# An antibody against a plasmid stabilization protein, swap by swap

The surface covered by our antibody ran from a helix, through a loop, and onto neighbouring strands, mixing exposed hydrophobic side chains with charged ones. It belonged to a plasmid stabilization system protein from Desulfovibrionaceae.

The target: MQIRFSPESVEDLKCLYEFIAEHDMDAARATALNLKSAINRFADFPHIGHPLDDLVGVREFVFGRYVIRYMVKEGFVYVLRVWHGREDR

The starting antibody Fv: VH: QVQLVQSGAEVKKPGASVKVSCKASGYTFTNYAINWMRQAPGQGLEWMGWIDPSYGETKYADKFQGRVTFTLDTSISTAYMELSRLRSDDTAVYYCARLGNKQYPFFDYWGQGTLVTVSS VL: DVVMTQSPLSLPVTLGQPASISCRSSQSLLITYFGNLLHWYLQKPGQSPQLLIYKASNRASGVPDRFSGSGSGTDFTLKISRVEAEDVGVYYCMQTLLAPITFGQGTKLEIK

This is the structural model for those sequences.
Amino acid sequence: MQIRFSPESVEDLKCLYEFIAEHDMDAARATALNLKSAINRFADFPHIGHPLDDLVGVREFVFGRYVIRYMVKEGFVYVLRVWHGREDR
Amino acid sequence: QVQLVQSGAEVKKPGASVKVSCKASGYTFTNYAINWMRQAPGQGLEWMGWIDPSYGETKYADKFQGRVTFTLDTSISTAYMELSRLRSDDTAVYYCARLGNKQYPFFDYWGQGTLVTVSS
Amino acid sequence: DVVMTQSPLSLPVTLGQPASISCRSSQSLLITYFGNLLHWYLQKPGQSPQLLIYKASNRASGVPDRFSGSGSGTDFTLKISRVEAEDVGVYYCMQTLLAPITFGQGTKLEIK
């Protein structure tokens, strides 16, 4: 499957990178690569995220302290949001 | 309780097709991919692919591309695997399994298996 | 494809003795912050596979504590501290990092 990013998720990723880079540029780069790797797995396993009860067709995948919200539609994985969360679930 | 119940054993001739069913119960069918594996007698496990019950998206292992088709009937929570142009080396037990999500990316529940025998 | 290699392929063991099974992958199965996408199954004679260990080291519910998993990256080990008669069957490692999902060749554990 192909992966696409919403404008919101692109902005989320940019903000997360810049926030980390203020304190540690190497950590910012490592986090960006790790998130990209985790998101790329959705191409092979689009159903590994937890389905949301209140948003039909939307799933969340917890990746360390990050939450990746995405959906599968018409042969694509759409990354909707990426947040810094508190849970590693 | 989660269950996957498969259709009964089949005997087929070379060149025929077989369709194995996998009926799911005890969970929301559209939340989990159904994966198909097979195991030839005395041999190891081989992944055939998965189907997404929400939109019917499929992924097939290259070995089976063009011969296998996965389908669904969501009204009865049932997945199907059809293998065409059968040959004797397709003799195997065929399994369906549910792939977990979140922290559980493995097959958490399996069907009981369906023996398909292809003989001349 | 991720190639999974088990050793030994045949493992005769005396009751009450320890057993060890190795699994090696052709590439790292570790995802940072998530863990190793390597799982162990036991297929008892005439049965479907059953999960023993997930994410390299986590024992599945109902699995006796004599089973343990260790390793990271490309090298993994399943250990049975004291083999019992009910442990007979074929042990498989399986990766879920990438499609196609792939299994080791299997290790047939027998009581000698």

All structures here were modelled, and every effect on binding is an estimate that no experiment has checked. HC and LC mark the antibody's heavy and light chains, each numbered sequentially.

At the start, the LC lay over target Arg41 and Asp44 in the helix and Phe61 and Phe63 on a strand. The HC covered the target loop from Phe45 to Pro51 and reached out to Val72. Each mutant was compared with the best design so far, which I'll call the parent sequence.

## The light chain loops and the central patch

The first mutant combined LC Phe34 to Leu with LC Leu98 to Gln, and the prediction favoured its interaction with the target. The phenylalanine had rested on target Phe61, whereas leucine reached Phe63 too. LC residue 98 only grazed target Asp44 and Phe45 either way, and LC Leu37 lost its contact with target Arg41. Leucine may have fitted the aromatic pair better, but we can't assign the credit. Both swaps entered the parent sequence.

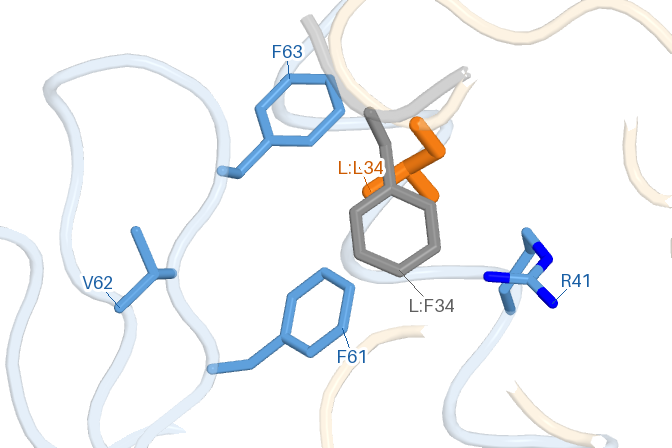
LC Phe34 to Leu, with the old side chain gray, the new one orange, and target Arg41, Phe61, Val62 and Phe63 blue. Here and below, any dashes link polar atoms that lie close in one sampled model; the text counts only contacts that most of the models share.

HC Leu99 to Ile plus LC Leu34 to Phe, set against that parent, was predicted to bind more weakly. Isoleucine kept target His47 and added Phe45, which HC Pro105 now met as well, while the restored ring touched target Phe61 and Phe63 just as leucine had. Those contacts didn't explain the loss, and neither swap was kept.

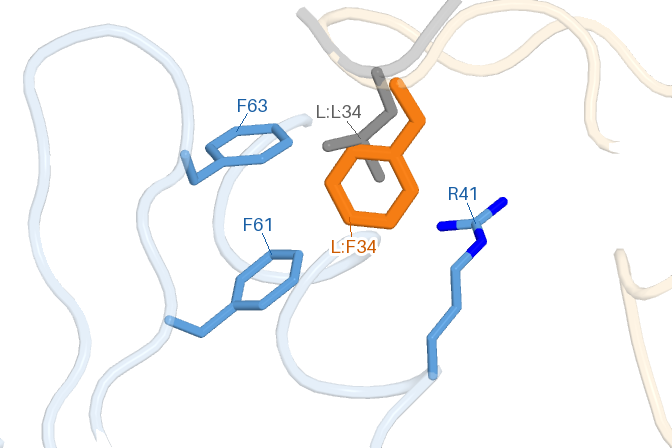
LC Leu34 to Phe beside target Arg41, Phe61 and Phe63.

With LC Leu34 to Val, predicted binding was neither stronger nor weaker. The shorter valine held on to target Phe63 but gave up Phe61, suggesting that an aliphatic side chain needn't reach both rings. Leucine stayed, since a tie always left the parent sequence in place.

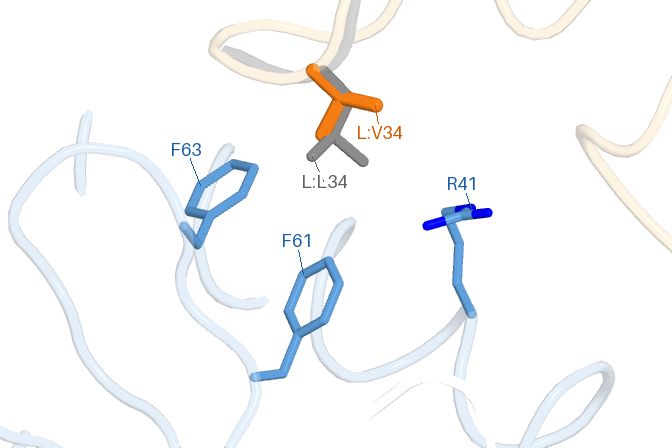
LC Leu34 to Val with target Arg41, Phe61 and Phe63.

Modelling suggested that with HC Asn31 to Gln the antibody retained its affinity. Both amides lay against target Pro51, and the mutant showed a backbone hydrogen bond to target Arg59. Asparagine had made that bond in the starting design, so it didn't require the longer side chain.

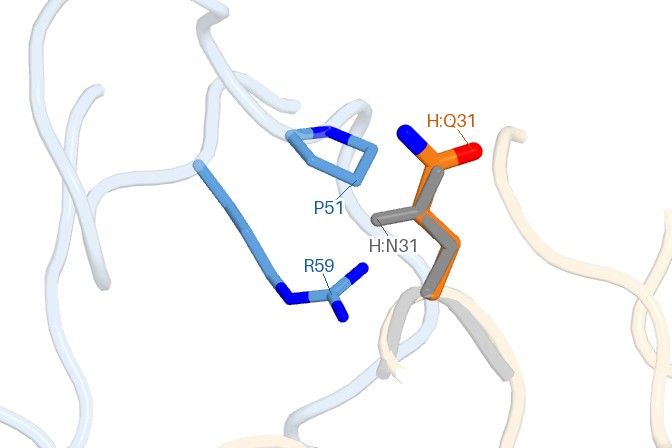
HC Asn31 to Gln near target Pro51 and Arg59.

For binding, LC Leu97 to Ile was computed to be neutral. Both residues bonded to target Arg41 through the backbone, which probably explains why side-chain branching mattered little.

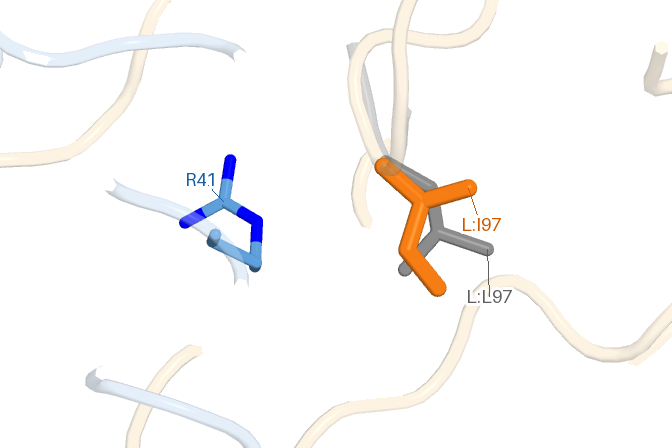
LC Leu97 to Ile next to target Arg41.

## The target's strands and adjoining loops

With HC Glu57 to Thr and HC Gln103 to Leu together, the predicted interaction was strongly disfavoured. Threonine still touched target Met1 but lacked glutamate's hydrogen bond to the backbone of target Gly75. Meanwhile, glutamine had nestled against target Phe61 and Val62, and leucine hardly reached them. Either loss could have been responsible, and the pair was dropped.

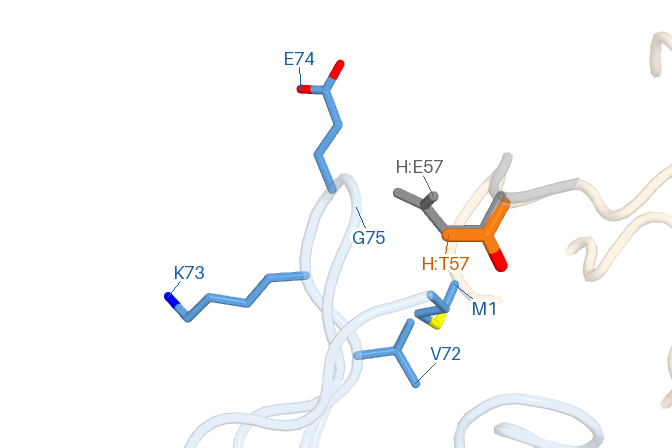
HC Glu57 to Thr among target Met1, Val72, Lys73, Glu74 and Gly75.

HC Glu57 to Tyr, compared with the parent sequence, came out equivalent in the model. It abandoned target Met1 and Gly75, lay along Val72, Lys73 and Glu74, and hydrogen-bonded to the Glu74 backbone. One set of contacts apparently stood in for another.

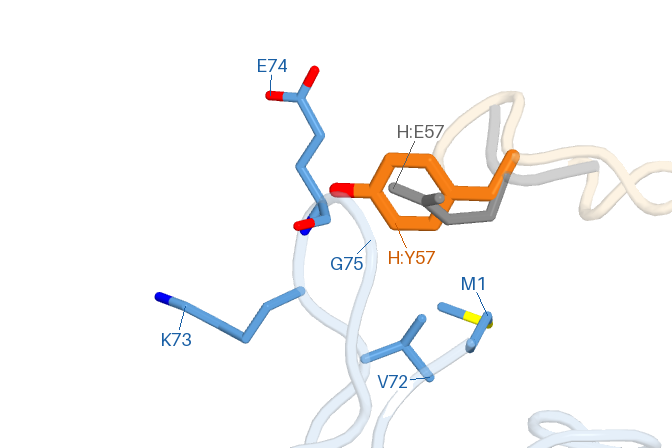
HC Glu57 to Tyr with target Met1 and the stretch from Val72 to Gly75.

LC Thr32 to Ile with LC Tyr33 to Asp was predicted to weaken binding. Threonine had sat against target Asn34, which isoleucine only brushed. Tyrosine had covered target Phe63 and Gly64, and aspartate kept just Gly64. At a distance, HC Tyr55 traded target Gly57 for Lys73. A charge is plausibly a poor substitute for a ring beside phenylalanine, though this mutant couldn't separate the swaps. Neither went forward.

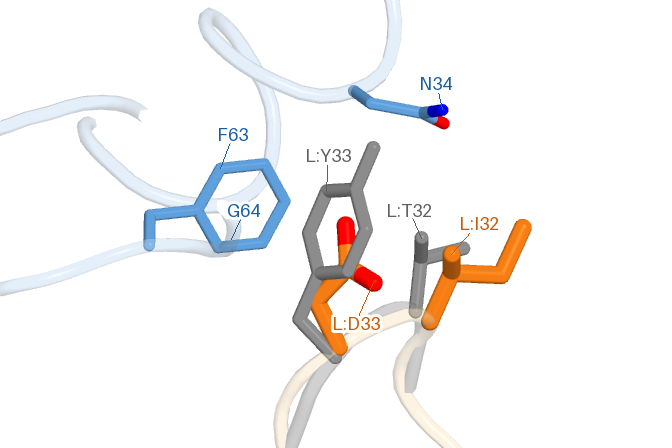
LC Thr32 to Ile and LC Tyr33 to Asp facing target Asn34, Phe63 and Gly64.

With HC Lys102 to Gly, modelling suggested that the antibody gained affinity. The main-chain hydrogen bond with target Ile48 survived, and HC Tyr55 lost touch with target Gly57, so the contacts offered no clear reason. Perhaps glycine let the loop bend more comfortably, or removed an unhelpful charge. This mutant became the parent sequence.

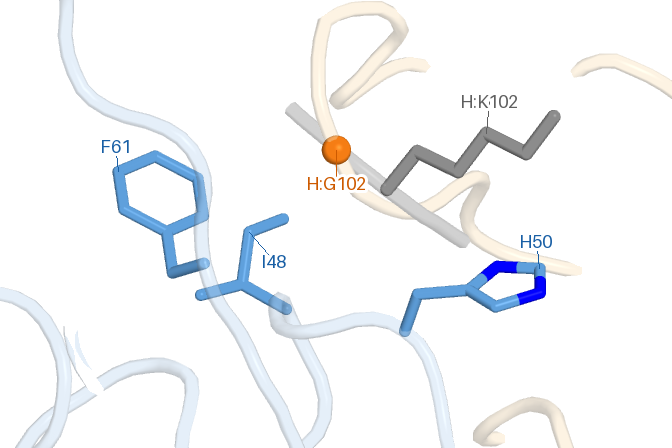
HC Lys102 to Gly near target Ile48, His50 and Phe61.

Pairing HC Ser54 to Gly with HC Lys59 to Pro was predicted to be detrimental. Serine had skimmed target Arg59 and lysine target Asp44, while neither replacement made a lasting contact. With so little contact to lose, the cause may have been conformational, since glycine loosens a backbone and proline constrains it. Both were left behind.

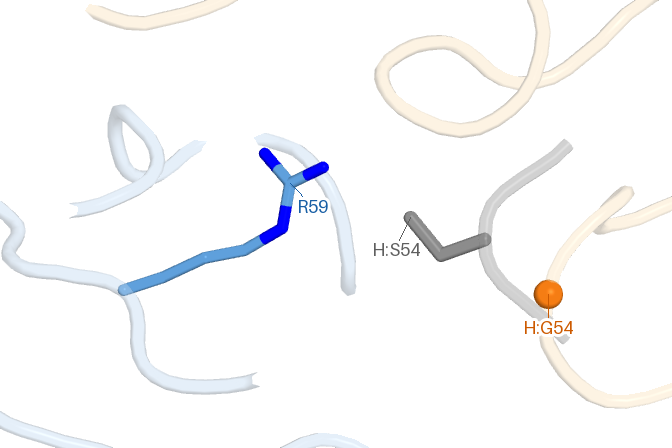
HC Ser54 to Gly opposite target Arg59.

Under HC Tyr55 to Thr, the computed interaction was favoured. The large ring had made only glancing contact with target Val72, whereas threonine settled against it. A compact, branched side chain seemed to suit that small hydrophobic neighbour, and the swap joined the parent sequence.

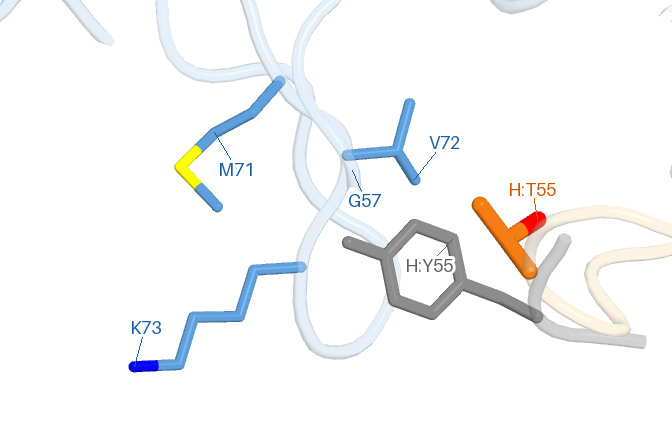
HC Tyr55 to Thr with target Gly57, Met71, Val72 and Lys73.

## The helical face and the heavy chain's rim

LC Ala99 to Arg, against the updated parent, was predicted to bind far more weakly. Arginine kept alanine's packing and backbone bond with target Asp44, and even added a salt bridge. But consider the other chain. Although HC Asp52 picked up target His47, HC Leu99 lost it, and hydrogen bonds vanished from HC Trp50 to the target Asp44 backbone and from HC Ser54 to target Arg59. Making room for arginine probably disturbed the wider interface, so alanine stayed.

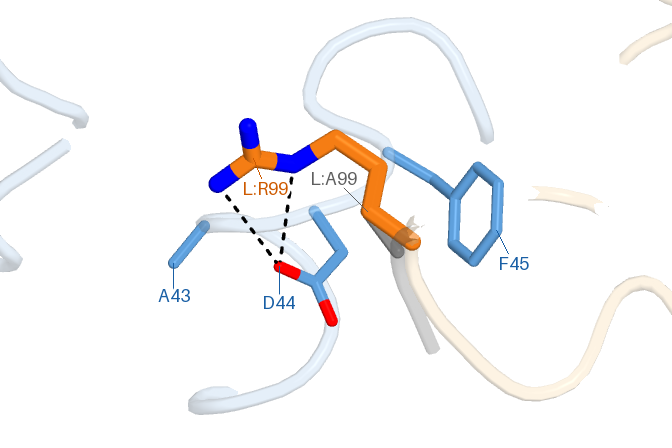
LC Ala99 to Arg beside target Ala43, Asp44 and Phe45.

LC Thr32 to Ala was expected to leave binding about where it was. Alanine still leaned on target Asn34 but couldn't make threonine's hydrogen bond to it. That bond may have been worth little, as often happens when water can substitute.

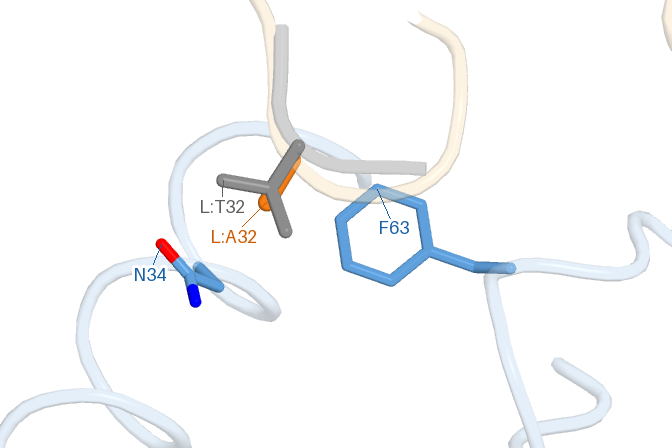
LC Thr32 to Ala near target Asn34 and Phe63.

Upon HC Glu57 to Leu, the modelled affinity held steady. Leucine preserved contact with target Met1 and Val72 without the bond to Gly75, and HC Asp52 gained target His47. That bond thus looked dispensable, which points suspicion at HC Gln103 to Leu in the earlier double mutant, although that swap was never tried alone.

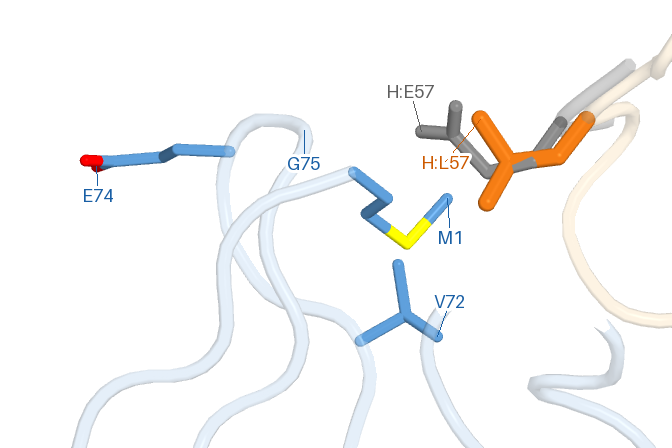
HC Glu57 to Leu among target Met1, Val72, Glu74 and Gly75.

For predicted binding, LC Ile31 to Asn was severely detrimental. Isoleucine had pressed against target Arg41, while asparagine scarcely met it or target Ser37. Remember that arginine carries a hydrocarbon stalk beneath its charge. A hydrophobic partner presumably covered that better than a polar amide could, and isoleucine remained.

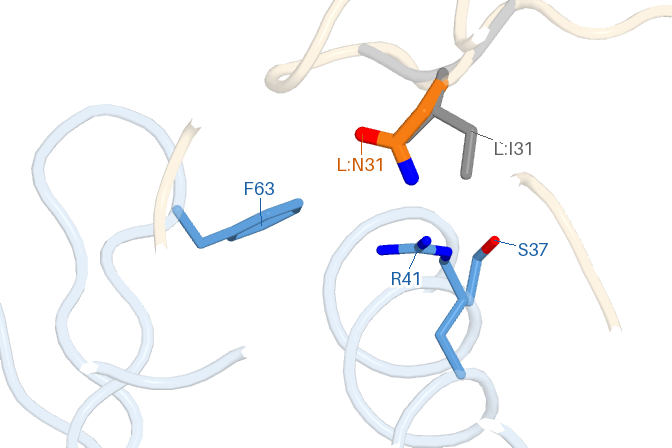
LC Ile31 to Asn with target Ser37, Arg41 and Phe63.

With HC Pro105 to Met, the interaction was expected to be essentially unaffected. Proline had only just reached target Arg41 and Ile48, whereas methionine lay against Phe45 and Ile48. However, HC Leu99 lost target Phe45, LC Ile31 lost its packing on target Arg41, and HC Ser54 lost its bond to target Arg59. Gains and losses may have cancelled.

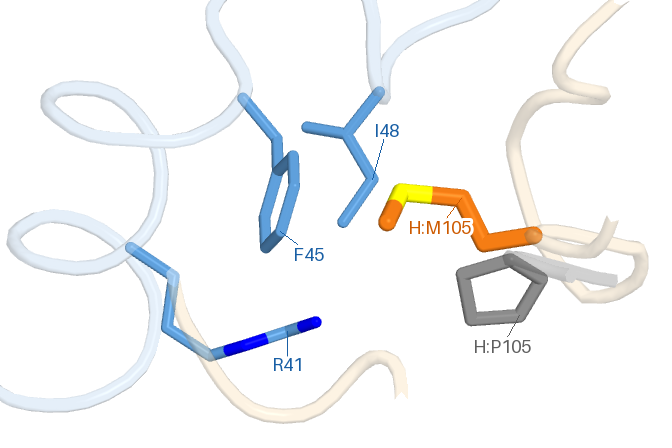
HC Pro105 to Met beside target Arg41, Phe45 and Ile48.

HC Thr30 to Ser and the parent sequence were computed to be equivalent. A faint contact with target Arg59 became a backbone hydrogen bond, apparently too small a change to matter, and threonine was retained.

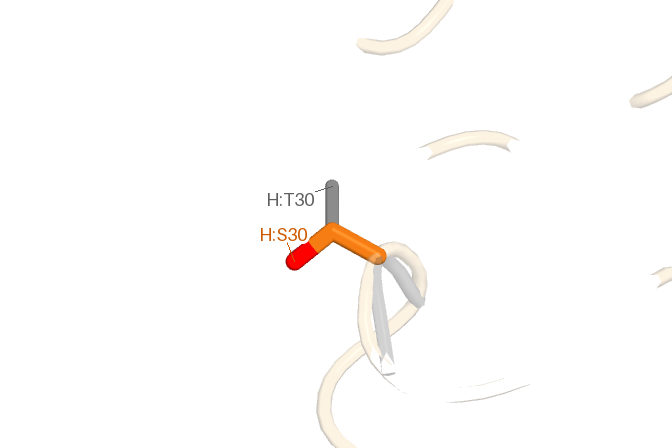
HC Thr30 to Ser, with no target residue near enough to be drawn.

## The interface as a whole

The best design carried LC Phe34 to Leu, LC Leu98 to Gln, HC Lys102 to Gly and HC Tyr55 to Thr. It was predicted to bind far better than the start, and its interface was modelled with confidence.

Its sequence: VH: QVQLVQSGAEVKKPGASVKVSCKASGYTFTNYAINWMRQAPGQGLEWMGWIDPSTGETKYADKFQGRVTFTLDTSISTAYMELSRLRSDDTAVYYCARLGNGQYPFFDYWGQGTLVTVSS VL: DVVMTQSPLSLPVTLGQPASISCRSSQSLLITYLGNLLHWYLQKPGQSPQLLIYKASNRASGVPDRFSGSGSGTDFTLKISRVEAEDVGVYYCMQTLQAPITFGQGTKLEIK

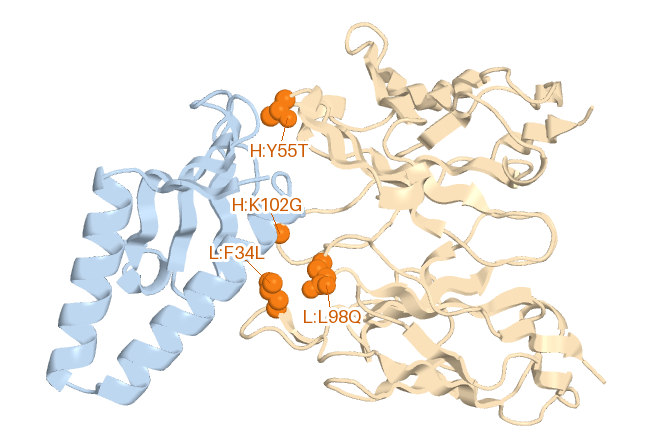
The final complex, with the target pale blue, the antibody pale orange, and side chains that differ from the start as orange spheres.

So what did this target want? In the best model, HC Ala33, Trp50, Leu99 and Asn101 and LC Ile101 covered the target loop from Phe45 to Ile48. Backbone bonds tied LC Thr96, Leu97 and Ala99 to target Arg41 and Asp44. Around that core, the predictions favoured hydrophobic LC Ile31 against target Arg41, and small residues elsewhere: LC Ala99 by target Asp44, HC Gly102 by target Ile48, and HC Thr55 on target Val72.

More tentatively, because the evidence came from paired swaps, they favoured an aliphatic LC residue 34, aromatic LC Tyr33 and polar HC Gln103 along the target strand from Phe61 to Phe63. HC residue 57 accepted glutamate, tyrosine or leucine alike.

The predictions argued against a polar replacement for LC Ile31, against glycine and proline together at HC positions 54 and 59, and against a bulky arginine at LC position 99, even when it offered a salt bridge.